Scientist: The target is a DUF4274 domain-containing protein from Leptospira, possibly just one domain of it. The binder is an 81-residue minibinder.

Target: MKNLPFPIDRLAFIEAYFSSSAFGPIQRNSFEELKNSLELHYALLEYDWDGGMKFVRWVAESPLCDLGTALVIYWKMCPSFYTQFQNEHEAKLEGENVRENFIFLKELESRILGKEFQSENIQYDPANDETNDCFLHDEETGKWKIPDLLKRPNQGKPFPQFAFFEDVYSTEEFRALFQKYESEERRINFSETTLV

Starting binder: MSPEERFARLLISKVLKRGDPDFTESEVKVIKDAIKGGVSVEIIKKALDFVKNDELRKKAKELLVELLKLIDEEKAKELAR

Structure prediction before any mutation:
Amino acid sequence: MKNLPFPIDRLAFIEAYFSSSAFGPIQRNSFEELKNSLELHYALLEYDWDGGMKFVRWVAESPLCDLGTALVIYWKMCPSFYTQFQNEHEAKLEGENVRENFIFLKELESRILGKEFQSENIQYDPANDETNDCFLHDEETGKWKIPDLLKRPNQGKPFPQFAFFEDVYSTEEFRALFQKYESEERRINFSETTLV
Amino acid sequence: MSPEERFARLLISKVLKRGDPDFTESEVKVIKDAIKGGVSVEIIKKALDFVKNDELRKKAKELLVELLKLIDEEKAKELAR
């Protein structure tokens, strides 16, 4: 049996509540149910960023945010896009949303370099992430450079990829739990959107 | 990776975790809009490769064919091929 990073009940909860951002917003109360840095990290990995930056900011601001989780956020924001801007004022020319994200990215970068996280237990390797389209040598024309330290794996234990969990998904135990939590999540979203 | 492939992976992941193609009306609308917006059968087929277990990949394809039969019969046939 594989050594899961948390109990199967917690796996099902996180996957039901945090992978559905394309179908509805992530609720603050659900976010507050995350119990530790591993759960927070997996919730971020499950999150569909088309849902916007609100959830991402919650993760970065959480005391449960591990250095590895912050690195995932940093790279998912596509820092190479932001190297074209000398400062927030240049970013604002692209839009207020771009300016706000530039500020957030540079603050997050500073926190990573300053090791301003309560834990450093999760490794993230940006070069070994097939979903990271922004890990390329393309800042030669940028107005600042992504720090080399952020391009290398940090210290810690890697979080399992999707393939690690695949045989769990075929179990009746997981599916029953997932369907239960998915039904609960659907009712919460229905309640929130239909209140008069 | 493209937004279309990200959505396809999400959909594949959801049907696998659920073990059925049963979506609410509001969820079906999101799926229909995604298909209309560029989530093609070719993208779905490409996205299925992220499932590394051969039996689960085949099952995910079967569930997606069932889902598509409820949404777009021609795309269901194309995927089943």

What is the site like?

Colleague: It is mostly helical, with aromatic residues such as F23, F162 and F178 among many acidic ones. All structures and outcomes here come from computational prediction, not measurement.

Scientist: The first trial is F7Y. Binder F7, in helix 1, rests against target A22 and F23. Is the mutation likely to strengthen binding?

Colleague: No, it probably weakens it greatly. No reliable pose emerges. The added hydroxyl may be poorly tolerated against these nonpolar side chains.

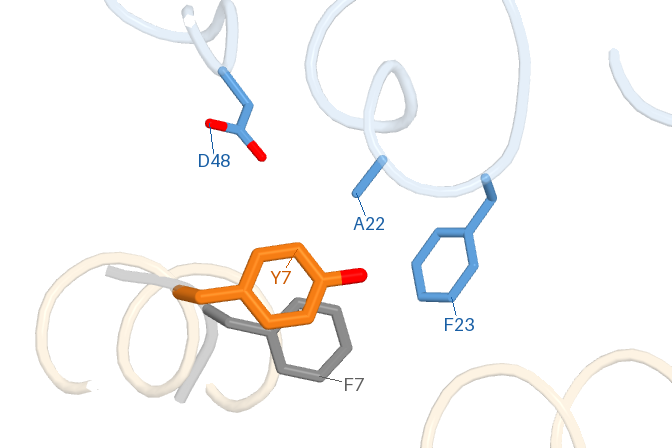
F7Y overlaid on the earlier pose near target A22, F23 and D48, with the old side chain gray, the new one orange and target residues blue. These views use one predicted model apiece and draw its polar contacts as dashes; only those that persist from model to model count as bonds in the text.

Scientist: Binder I31, in helix 2, also touches target F23. Is the I31W variant a stronger binder?

Colleague: No, it is predicted to be far weaker. W31 finds no lasting contact and the binder shifts. Its K14 gains salt bridges, but its M1, R6 and F7 lose contacts. Tryptophan is probably too bulky here.

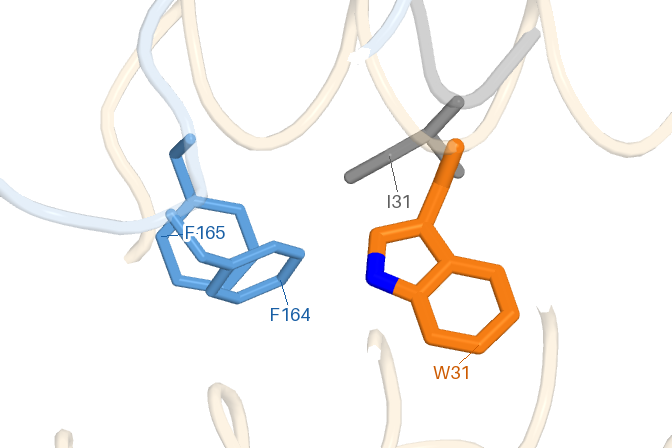
I31W with target F164 and F165, the old binder overlaid on the new pose.

Scientist: In the model, does I31L, at that same contact with target F23, tighten or loosen the complex?

Colleague: It loosens it sharply. Leucine also fails to hold a target contact. It matches isoleucine in size but branches farther out, so shape seems to matter too.

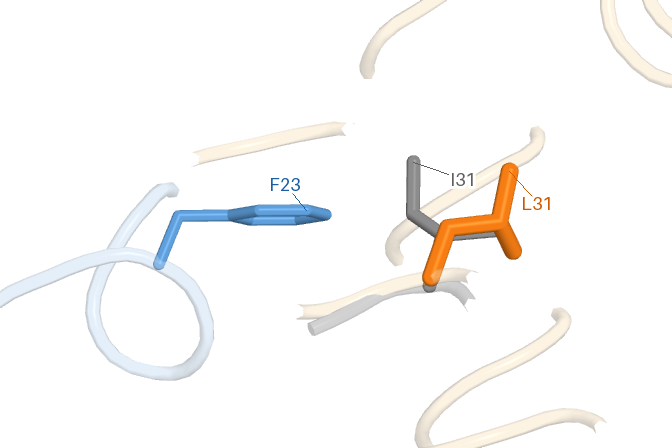
I31L beside target F23.

Scientist: Binder K14, in helix 1, lies against target F23 and forms a salt bridge with E182. Does binding rise after K14E?

Colleague: No, predicted binding falls steeply, with no dependable pose. Reversing the charge probably turns attraction to target E182 into repulsion.

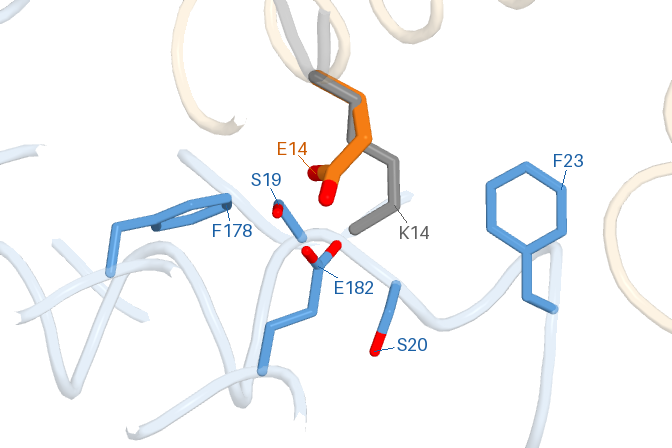
K14E overlaid on the earlier pose near target S19, S20, F23, F178 and E182.

Scientist: Binder R18, in helix 1, lies on target F178, pairs with E182, hydrogen-bonds to Q179 through the backbone and sits near the like-charged R186. With R18S, would binding get stronger?

Colleague: No, it would be expected to weaken greatly. Serine keeps only the backbone bond. Losing the packing and salt bridge apparently outweighs any relief from repulsion.

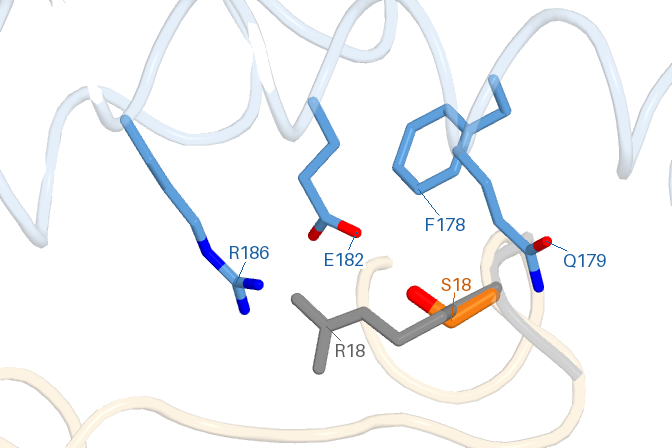
R18S with target F178, Q179, E182 and R186.

Scientist: Binder L10, in helix 1, contacts target S19. Should L10M be considered a gain-of-binding variant?

Colleague: Yes, it gains predicted binding and becomes the best design so far. M10 meets target F23, which binder F7 leaves. Binder R6 adds a salt bridge to target D48, and binder K14 adds hydrogen bonds to target S19 and S20. Flexible methionine may let the helix settle more comfortably.

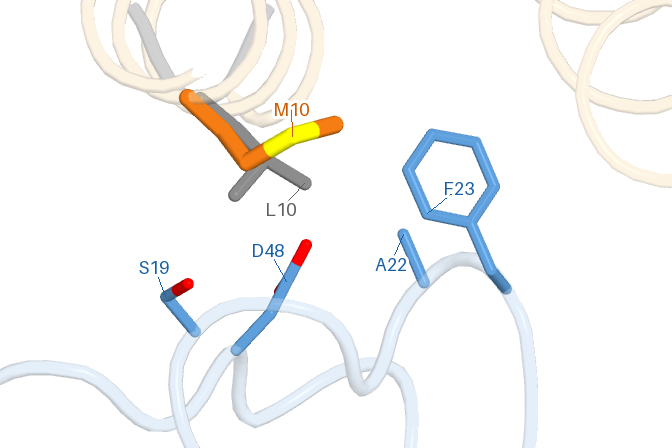
L10M with target S19, A22, F23 and D48.

Scientist: In that design, binder L16, in helix 1, touches target F162 and makes a backbone hydrogen bond to R175. Is L16A likely to strengthen binding?

Colleague: No, it probably weakens it severely, and the placement becomes uncertain. Alanine is presumably too short to cover target F162.

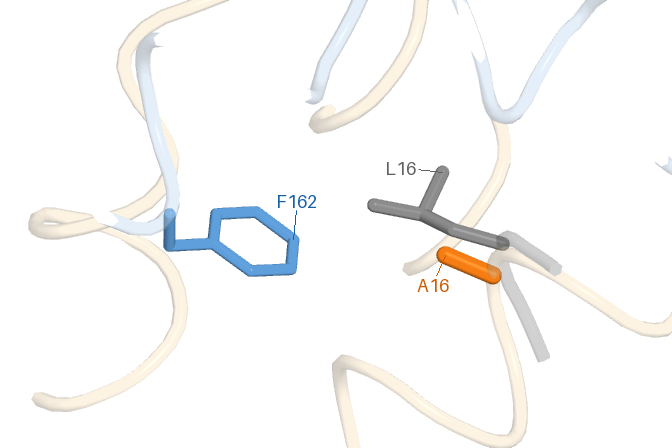
L16A overlaid on the earlier pose beside target F162.

Scientist: Binder D20, in a loop, only grazes target Q179. Is the D20N variant a stronger binder?

Colleague: Yes, it is predicted to be stronger, so D20N joins L10M in the best design so far. N20 still only grazes that glutamine, and binder L16 loses its bond to target R175, so the contacts don't explain the gain. Shedding a negative charge near an acidic target, without adding bulk, may help.

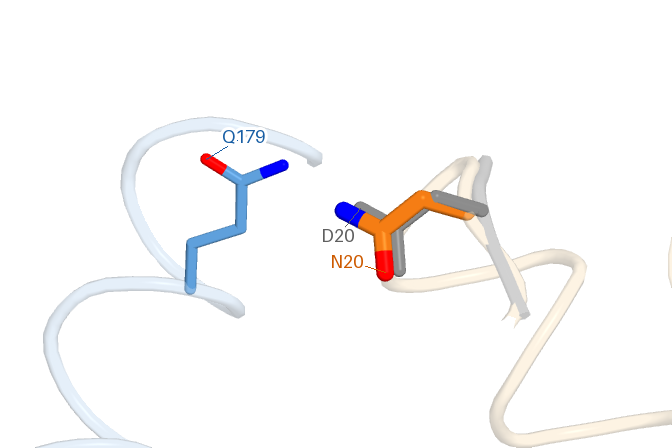
D20N beside target Q179.

Scientist: The binder has its own F23, in a loop, resting on the target's F23. Does F23Y tighten or loosen the modelled complex?

Colleague: It loosens it greatly. Y23 keeps no stable target contact. Despite gains elsewhere, binder R6, K14 and K17 lose links to target D48, S19 and E46, respectively. The hydroxyl may disrupt the nonpolar fit.

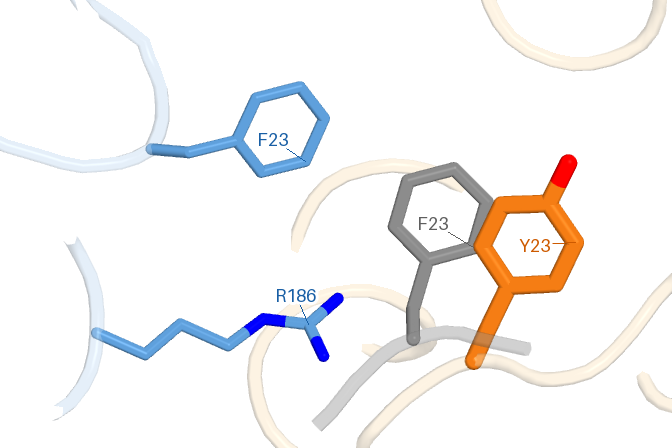
Binder F23Y with target F23 and R186.

Scientist: Binder R9, in helix 1, forms a salt bridge with target E130. Does binding rise after R9L?

Colleague: No, predicted binding drops sharply, without a convincing pose. Leucine cannot pair with glutamate, which suggests that the salt bridge matters.

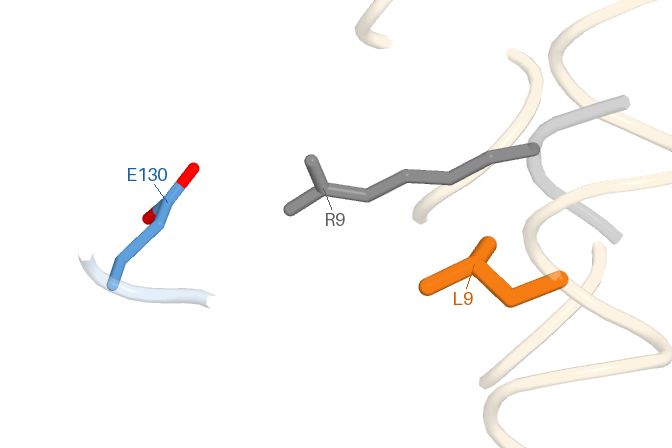
R9L overlaid on the earlier pose beside target E130.

Scientist: Binder V51, in a loop, brushes target F162 and E166. If the binder carried V51H, would binding get stronger?

Colleague: No, it would be expected to weaken greatly, and the model cannot place it with confidence. Such light contacts explain little, though a larger, polar ring may crowd the loop.

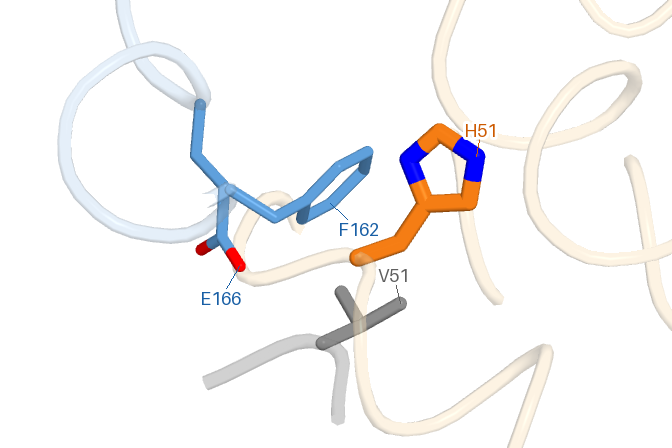
V51H overlaid on the earlier pose near target F162 and E166.

Scientist: Binder N20 sits at the fringe of target Q179. Should N20Y count as a gain-of-binding variant?

Colleague: No, it loses much predicted binding. Y20 hydrogen-bonds to target Q179, and binder L16 regains its bond to target R175, but binder R18 loses its backbone bond to Q179. The large ring may disturb the loop.

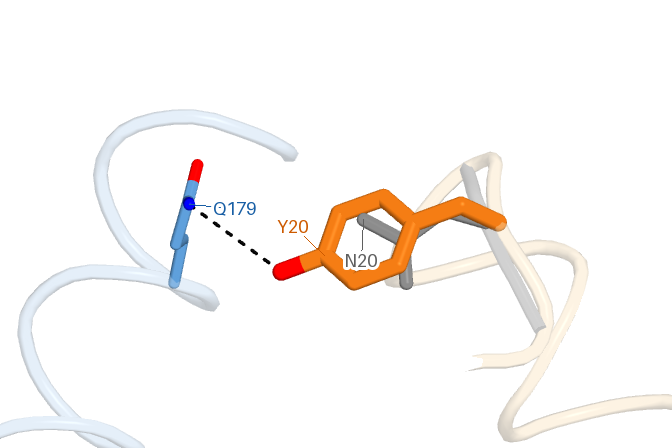
N20Y beside target Q179.

Scientist: Is R9E, replacing the arginine that pairs with target E130, likely to strengthen binding?

Colleague: No, it probably weakens it greatly, and no trustworthy pose appears. Glutamate would face a like charge, but neutral leucine also fares badly, so losing the arginine may be enough.

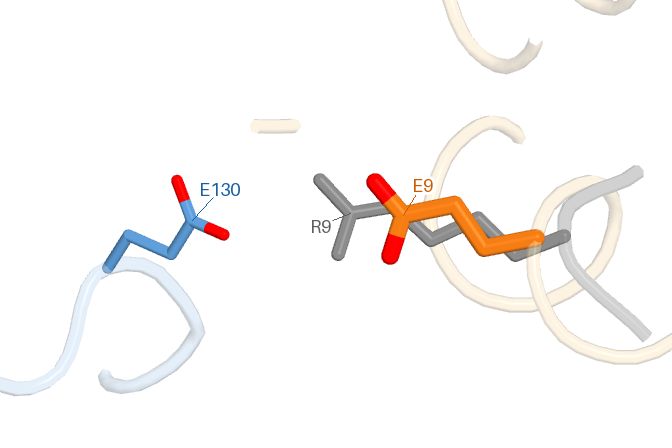
R9E overlaid on the earlier pose beside target E130.

Scientist: Binder R18 still contacts target F178, Q179 and E182. Is the R18L variant a stronger binder?

Colleague: No, it is predicted to be weaker, though the drop is smaller than serine's in the earlier design. Leucine keeps the packing on target F178 and the backbone bond, but loses the salt bridge, and binder K14 and F23 each lose a contact. Arginine's long stem and its charge both seem useful.

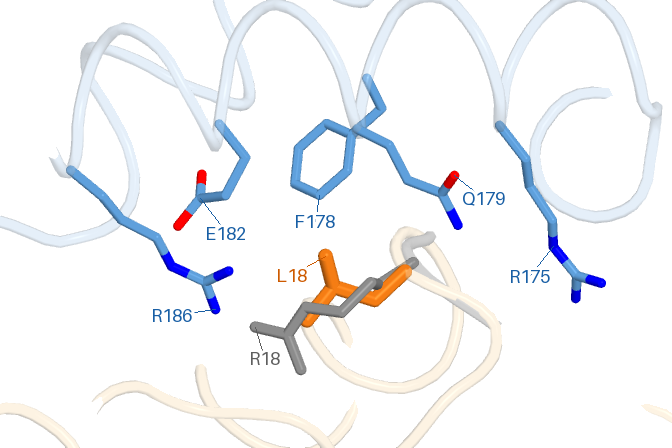
R18L with target R175, F178, Q179, E182 and R186.

Scientist: Binder G19, in a loop, lightly touches target R175. Does G19Q tighten or loosen the modelled complex?

Colleague: It loosens it drastically, leaving the pose unresolved. That slight contact doesn't account for it. Glycine may allow a backbone turn that glutamine resists.

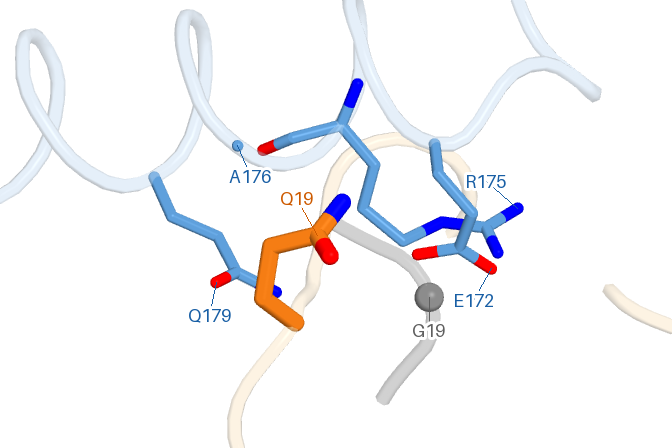
G19Q overlaid on the earlier pose near target E172, R175, A176 and Q179.

Scientist: Which design is best overall?

Colleague: L10M/D20N, which has a confidently predicted interface: MSPEERFARMLISKVLKRGNPDFTESEVKVIKDAIKGGVSVEIIKKALDFVKNDELRKKAKELLVELLKLIDEEKAKELAR

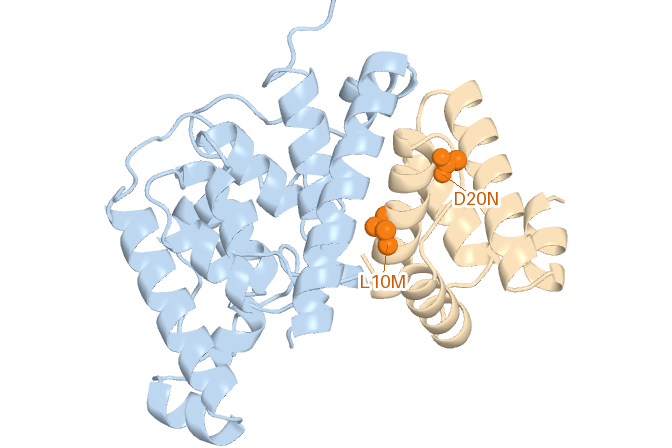
The final complex, with the target pale blue, the binder pale orange and the changed side chains as orange spheres.

Scientist: So what does this target want from a binder?

Colleague: The predictions favor positive side chains facing its acids: binder R9 at target E130, and binder K14 and R18 at target E182. Binder R6 and K17 make similar pairs, though no trial changes them.

They also favor closely fitting nonpolar side chains: binder M10, F23 and I31 around target F23, binder F7 on target A22, and binder L16 near target F162. In the binder's loops, they prefer glycine at 19, small neutral asparagine at 20 and valine at 51.

They disfavor removing or reversing the positive charges at 9, 14 and 18, adding hydroxyls at 7 or 23, shortening 16, reshaping 31 and putting bulk at those loop positions, even when it brings a new hydrogen bond.